Mutations in a minibinder against a plant lipocalin-domain protein

The target was a lipocalin/cytosolic fatty-acid binding domain-containing protein from Mesangiospermae.

Target sequence: MTTQKKEKEVVKDLDLERYMGRWYEIASFPSIFQPKNGVDTRATYTLNPDGTVDVLNETWNSGKRAFIQGSAYKTDPKSDEAKFKVKFYVPPFLPIIPVTGDYWVLYIDPKYQHAVIGQASRSYLWILSRTAHVEEETYKQLLEKAVEEGYDVSKLQKTPQSDTPPESNAAPDDTKDQMLK

Starting binder sequence: QLKTIDFEFDLDNGFSPSAIIAFSEKIEELFEKNPDKVESFLKDNPEDYEEFMKFIEEFFDKYFGQ

Co-folded model of the target and the binder:
Amino acid sequence: MTTQKKEKEVVKDLDLERYMGRWYEIASFPSIFQPKNGVDTRATYTLNPDGTVDVLNETWNSGKRAFIQGSAYKTDPKSDEAKFKVKFYVPPFLPIIPVTGDYWVLYIDPKYQHAVIGQASRSYLWILSRTAHVEEETYKQLLEKAVEEGYDVSKLQKTPQSDTPPESNAAPDDTKDQMLK
Amino acid sequence: QLKTIDFEFDLDNGFSPSAIIAFSEKIEELFEKNPDKVESFLKDNPEDYEEFMKFIEEFFDKYFGQ
Repeated sequence: MTTQKKEKEVVKDLDLERYMGRWYEIASFPSIFQPKNGVDTRATYTLNPDGTVDVLNETWNSGKRAFIQGSAYKTDPKSDEAKFKVKFYVPPFLPIIPVTGDYWVLYIDPKYQHAVIGQASRSYLWILSRTAHVEEETYKQLLEKAVEEGYDVSKLQKTPQSDTPPESNAAPDDTKDQMLK
Repeated sequence: QLKTIDFEFDLDNGFSPSAIIAFSEKIEELFEKNPDKVESFLKDNPEDYEEFMKFIEEFFDKYFGQ
């Protein structure tokens, strides 16, 4: 058996249809932008006919919903690796600045219930789950996957999730009128 | 029709759902505190476009410069 060379292990042949839907953010690396009051942070992914993915990220700050919409696409459409770019236009009320970030699925469990997401630089890491709360043993196993990929998991902070997160079937709250409409 | 800047900021870092929302709120704050710069960009003046780009790049360098 040859010694495995150090390389990033990214999920191959991700089943995009199974990956779609709601994912709760369980933990993420902190950023200087992260609000202290955000609760029930989650992402919802919807697959488009052209293979791109609509992205809706939501959080609740003191009971008030904040959200942003974006689009995800494969970095290389011919690759079997689960490596995406996610594009947002900021800020939502005047969406004139396009920003793009990497979204690499480092791990997905066989039932598509838990995911570990990172990128080449290992500067950010977050953990997603279909359920808002994750058993401690399962969380520990997800951390082990991140450690295997070279991340310092001591930087992860648990994302607050209430016992009864807001319902998912409602349309997003009314957006403000765009200043340029 | 809403005009966007021609350059896409590729931030090699990636954004968790909470991080991109927080970042977007910072940009919102930046725009609210600098309405003249935003208005100048929307008027589509080439020199004002370059000034707006420098203003945005300085903000990005402040928070994403390694």

All structures were predicted, and every binding outcome comes from scoring those computed interfaces rather than from measurement.

The first variant changed the binder's Asp12 to Pro, Asn13 to Gln, Phe15 to Leu and Ala19 to Leu. Asn13 had a backbone hydrogen bond with target Gln119, while the others only grazed the target. Predicted affinity increased, and this became the parent sequence. Leu15, in the loop before helix 1, settled against target Val86, Phe88 and Val99 through Gly101, and Leu19 reached target Ser31, Phe33 and Tyr124. Burying these largely nonpolar surfaces probably helped, though neither leucine was tested alone.

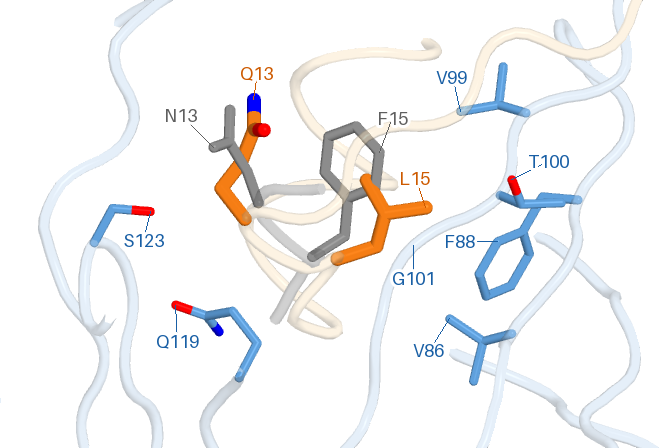
Phe15 to Leu and Asn13 to Gln (old side chains gray, new orange), with target residues including Val86, Phe88 and Gln119 in blue. These views use one predicted model apiece and draw its polar contacts as dashes; the text goes by what most predictions agree on, which may be fewer bonds.

Leu11 to Met and Pro12 to Ser were combined with Phe41 to Met and Phe60 to Met. On the target, Leu11 lay against Val99, Pro12 brushed Gln119, and the phenylalanines met Ile96 and Ile97, respectively. The modelled interface deteriorated. Met11 and Met41 kept their contacts and Ser12 gained a backbone hydrogen bond, but Met60 lost touch, suggesting that a flexible chain replaced the ring poorly.

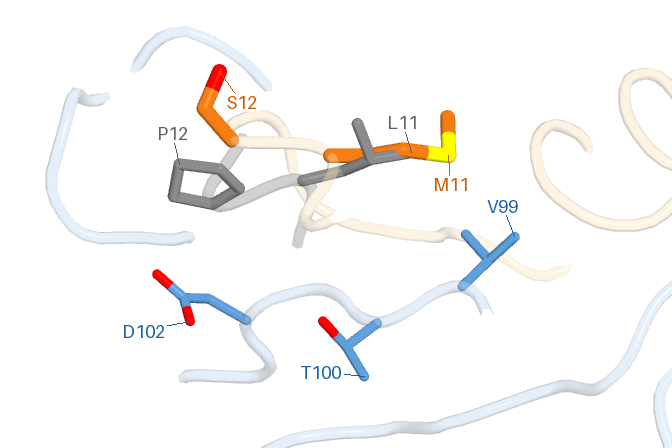
Leu11 to Met and Pro12 to Ser, with target Val99, Thr100 and Asp102.

In helix 1, Ile21 to Tyr and Phe23 to Val replaced residues resting on target Asn57 through Thr59 and on target Phe33, respectively. Predicted affinity was essentially unchanged, and the parent sequence stayed. Tyr21 extended to target Ala66 through Ile68 and hydrogen-bonded to the target backbone, but binder Leu19 lost target Phe33. Gains and losses may have cancelled.

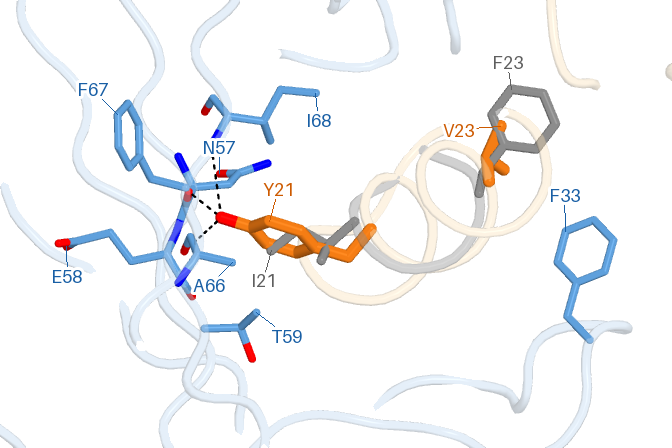
Ile21 to Tyr and Phe23 to Val, with target Phe33, Asn57 through Thr59 and Ala66 through Ile68.

Ala22 to Glu came with Phe23 to Ile. Ala22 had skimmed target Phe33, against which Phe23 rested. The variant was predicted to bind more tightly and became the parent sequence. Both new residues packed against that ring, and Glu22 hydrogen-bonded to target Ser31. A long side chain with a polar tip plausibly suited this mixed patch.

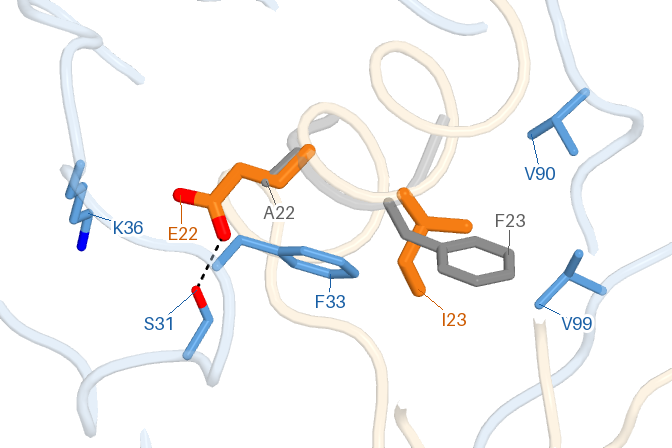
Ala22 to Glu and Phe23 to Ile, with target residues including Ser31 and Phe33.

The next mutations were Leu2 to Ile, Glu8 to Ile, Pro12 to His and Glu22 to Gln. Leu2 covered target Leu94 through Ile96, Glu8 formed a salt bridge with target Lys87, Pro12 made glancing contact, and Glu22 bonded to target Ser31. The score stayed about level, so nothing was adopted. Gln22 preserved the hydrogen bond, implying that charge was unnecessary there. Ile2 covered less and Ile8 gave up the salt bridge, without evident net cost.

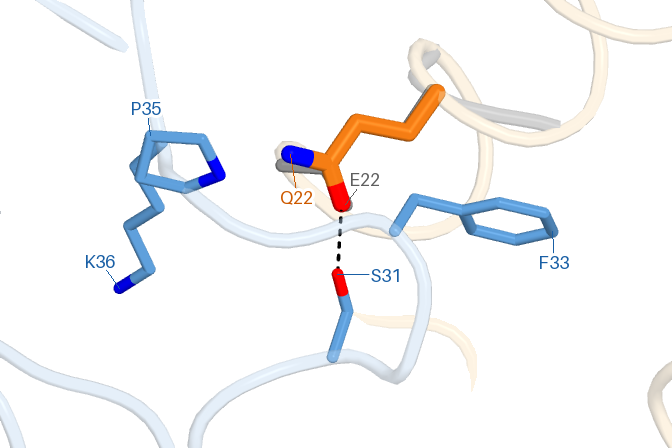
Glu22 to Gln, with target Ser31, Phe33, Pro35 and Lys36.

Phe7 to Val, Glu8 to His, Leu19 to Ile and Phe52 to Val followed. The old residues met target Pro98 (faintly), Lys87, Phe33 and Ile96, respectively. Predicted affinity decreased sharply. The salt bridge vanished, Ile19 left target Phe33, and Val52 made no lasting contact. Since the bridge had seemed dispensable, the lost hydrophobic packing was the likelier cause.

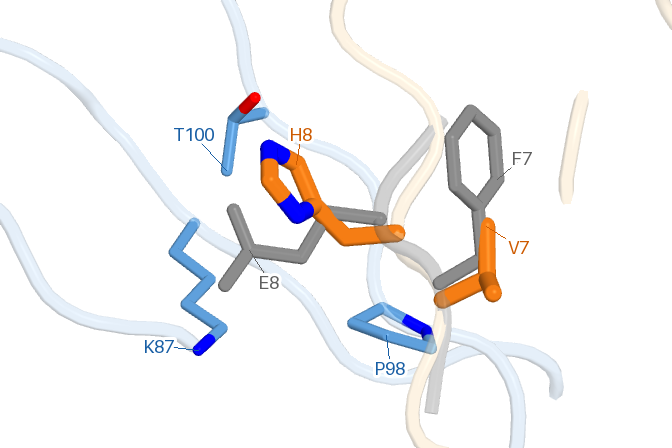
Glu8 to His and Phe7 to Val, with target Lys87, Pro98 and Thr100.

Leu2 to Trp was paired with Ser18 to Arg. Leu2 lay along target Leu94 through Ile96, and Ser18 hydrogen-bonded to target Glu25. The modelled interface was comparable, leaving the parent sequence in place. Arg18 formed a salt bridge with that glutamate and bonded to target Ser28, while Trp2 lost target Ile96. One polar interaction may simply have replaced another.

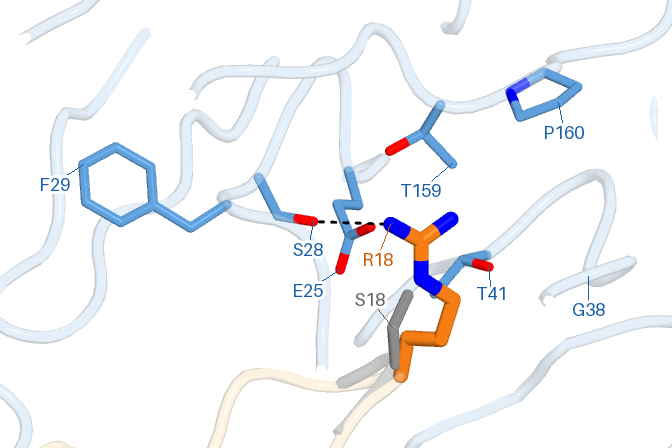
Ser18 to Arg, with target residues including Glu25 and Ser28.

Phe9 to Tyr and Phe52 to Leu altered rings that sat against target Ile97 and Ile96, respectively. This variant was inferior by the score. Tyr9 retained the packing and the backbone bonds to target Pro98 and Thr100, whereas Leu52 hardly reached its partner. Either the smaller residue at 52 or a hydroxyl in nonpolar surroundings could have been responsible.

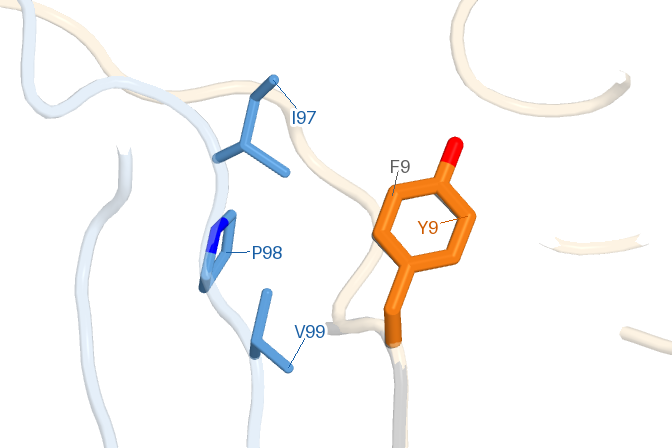
Phe9 to Tyr, with target Ile97, Pro98 and Val99.

Another variant carried Leu11 to Lys, Gln13 to Asp, Glu28 to Pro and Phe41 to Leu. Gln13 lightly touched the target loop around Ser123, and the others contacted target Val99, Phe93 and Ile96, respectively. It was predicted to bind much more weakly. Lys11 kept only its backbone bond, and binder Leu19 and Ile23 both lost target Phe33. Proline, which cannot donate a backbone hydrogen bond, may have distorted helix 1.

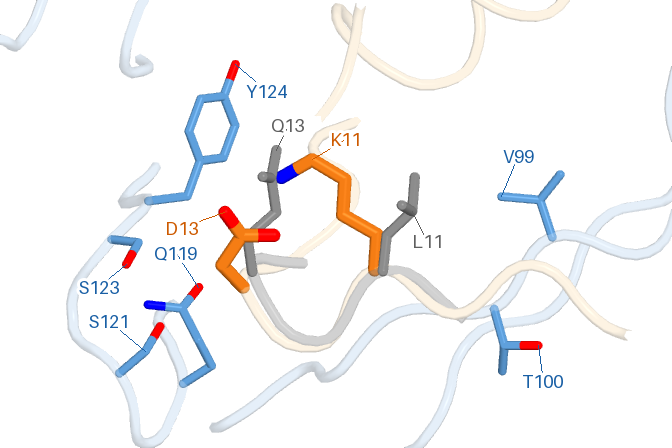
Gln13 to Asp and Leu11 to Lys, with target residues including Val99, Thr100 and Ser123.

Ile5 to Leu, Phe7 to Lys, Leu11 to Val and Ile21 to Phe were tried together. Ile5 and Leu11 made backbone bonds with target Ile96 and Thr100, Phe7 grazed target Pro98, and Ile21 sat on target Asn57 through Thr59. The modelled interface improved, making this the parent sequence. The backbone bonds survived, and Phe21 spread onto target Ala66 through Ile68. That wider coverage may have contributed, but Tyr21 had reached the same residues without a net gain, so the ring could not be credited alone.

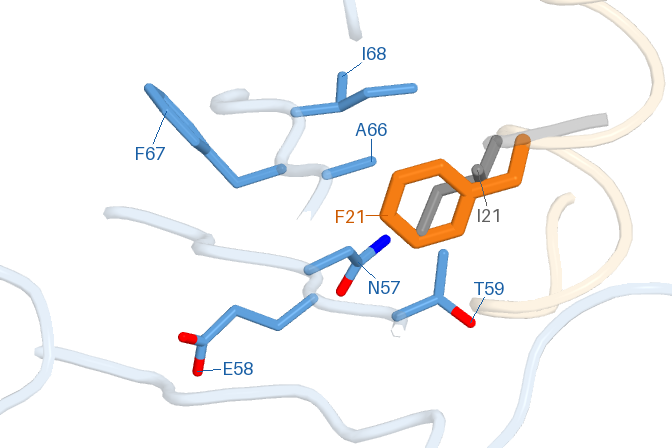
Ile21 to Phe, with target Asn57 through Thr59 and Ala66 through Ile68.

Leu15 to Met, Phe31 to Val, Leu42 to Pro and Phe60 to Leu came next. Leu15 occupied the patch around target Val86, both phenylalanines pressed on target Ile97 and nearby residues, and Leu42 brushed target Leu94. Predicted affinity fell steeply. Met15 lost target Val86, and the other new residues made no stable contact. Smaller side chains and a proline in helix 2 probably undermined the hydrophobic surface.

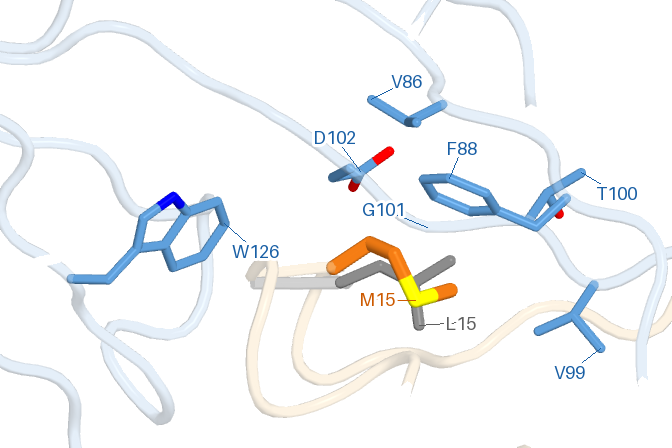
Leu15 to Met, with target residues including Val86, Phe88 and Val99.

Lys3 to Pro and Met53 to Leu involved a residue just touching target Ile96 and one with no consistent contact. The score hardly moved, and the parent sequence was retained. Neither replacement engaged the target further, as expected for peripheral positions.

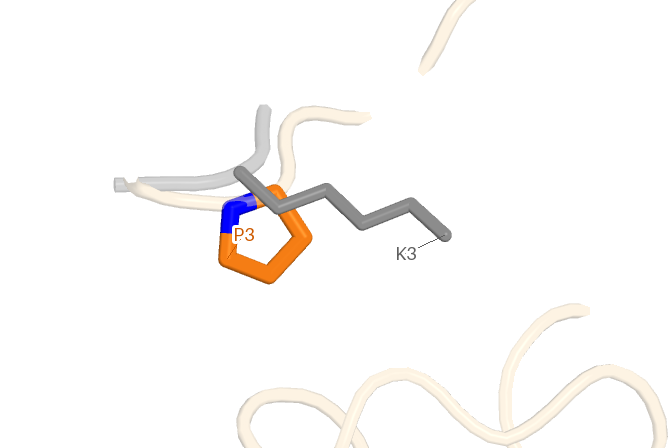
Lys3 to Pro, with no target residue near enough to draw.

Lys3 to Leu and Glu25 to Pro accompanied Tyr63 to Trp and Phe64 to Tyr. The binder's Lys3 and Glu25 scarcely met the target, while both aromatics leaned on target Ile32 and Phe33. Predicted affinity decreased. The new rings kept those contacts, but binder Leu15, Pro17 and Ile20 each lost packing, perhaps because Pro25 disturbed helix 1.

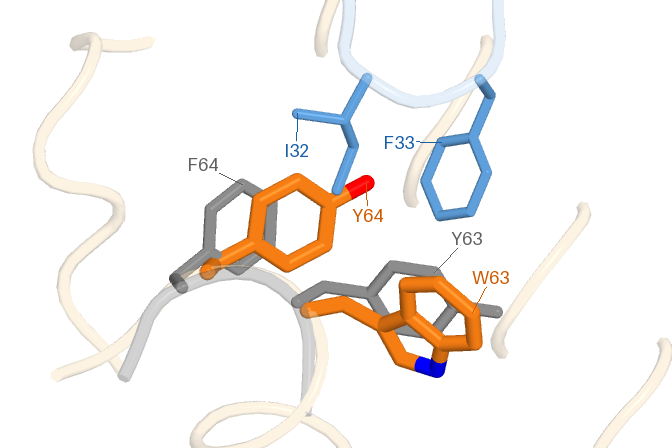
Tyr63 to Trp and Phe64 to Tyr, with target Ile32 and Phe33.

Lys3 to Pro was also tried with Thr4 to Val. Lys3 skimmed target Ile96, and Thr4 rested on it and target Tyr89. Predicted binding held steady, and neither mutation was kept. Val4 added target Pro98 while binder Glu8 lost it, apparently an even exchange.

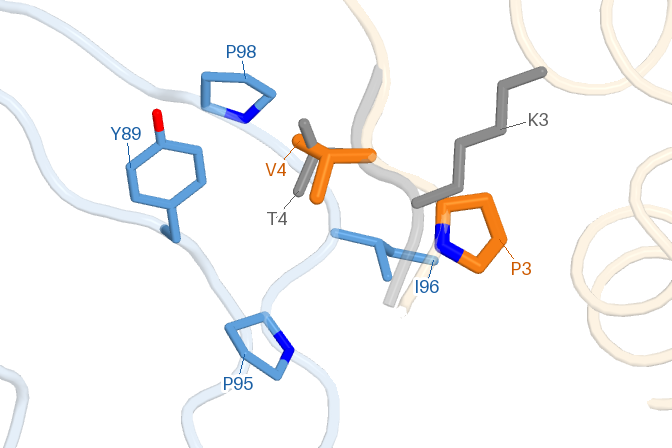
Thr4 to Val and Lys3 to Pro, with target Tyr89, Pro95, Ile96 and Pro98.

Phe9 to Arg, Asp10 to Ser, Pro17 to Glu and Phe21 to Ile were introduced together. On the target, Phe9 touched Ile97, Asp10 formed a salt bridge with Lys85, Pro17 met Asn57 and Trp126, and Phe21 covered the strands around Glu58 and Phe67. The variant was far inferior by the score. Its position on the target could not be modelled reliably, so contacts offered no explanation. Charges at formerly nonpolar contact sites were a plausible cause.

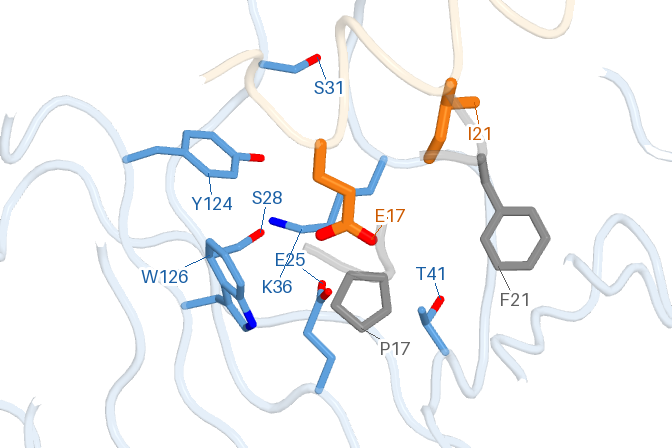
Phe21 to Ile and Pro17 to Glu, overlaid on the parent sequence's pose, with target residues including Glu25, Tyr124 and Trp126.

Thr4 to Arg, Glu8 to Phe, Asp10 to Ser and Phe52 to Gln were then combined. Thr4 and Phe52 touched target Ile96, and the acidic residues paired with target Lys87 and Lys85. Weaker binding was predicted. Arg4 kept its contacts, but both salt bridges disappeared, and Gln52 and binder Phe31 left target Ile96. Electrostatic and packing losses may both have mattered.

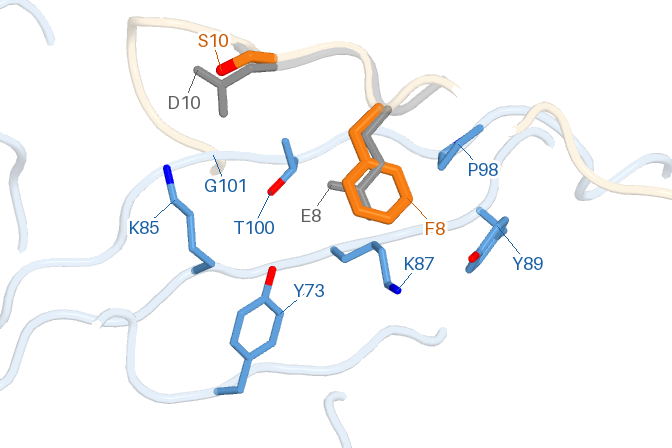
Glu8 to Phe and Asp10 to Ser, with target residues including Lys85, Lys87 and Thr100.

The best design was the last parent sequence, which was far superior to the start by the score and had a confidently modelled interface. It carried Leu5, Lys7, Val11, Pro12, Gln13, Leu15, Leu19, Phe21, Glu22 and Ile23.

Final binder sequence: QLKTLDKEFDVPQGLSPSLIFEISEKIEELFEKNPDKVESFLKDNPEDYEEFMKFIEEFFDKYFGQ

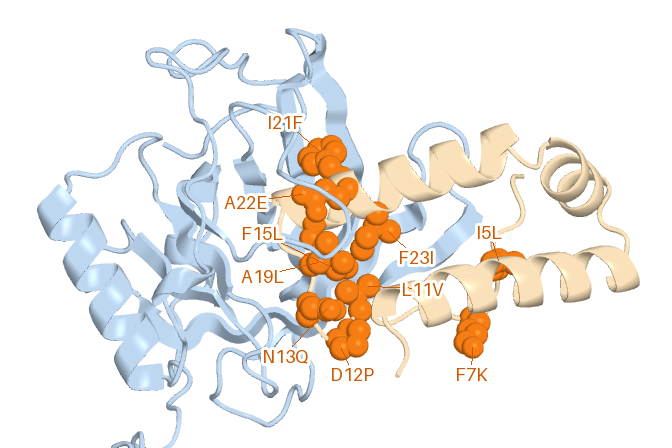
The final complex, with the target pale blue, the binder pale orange and mutated side chains as orange spheres.

Overall, the predictions favored a binder whose positions 5, 9 and 11 paired through the backbone with the target's Ile96 to Thr100 strand, with phenylalanines at 9, 31, 41, 52 and 60 against its hydrophobic side chains. The best design also had leucines at 15 and 19, a ring at 21, hydrogen-bonding side chains at 18 and 22, and Asp10 facing target Lys85. Judging from combined mutations, the changes to avoid were smaller residues at 31, 52 or 60, prolines within helices, and charges at 9 or 17.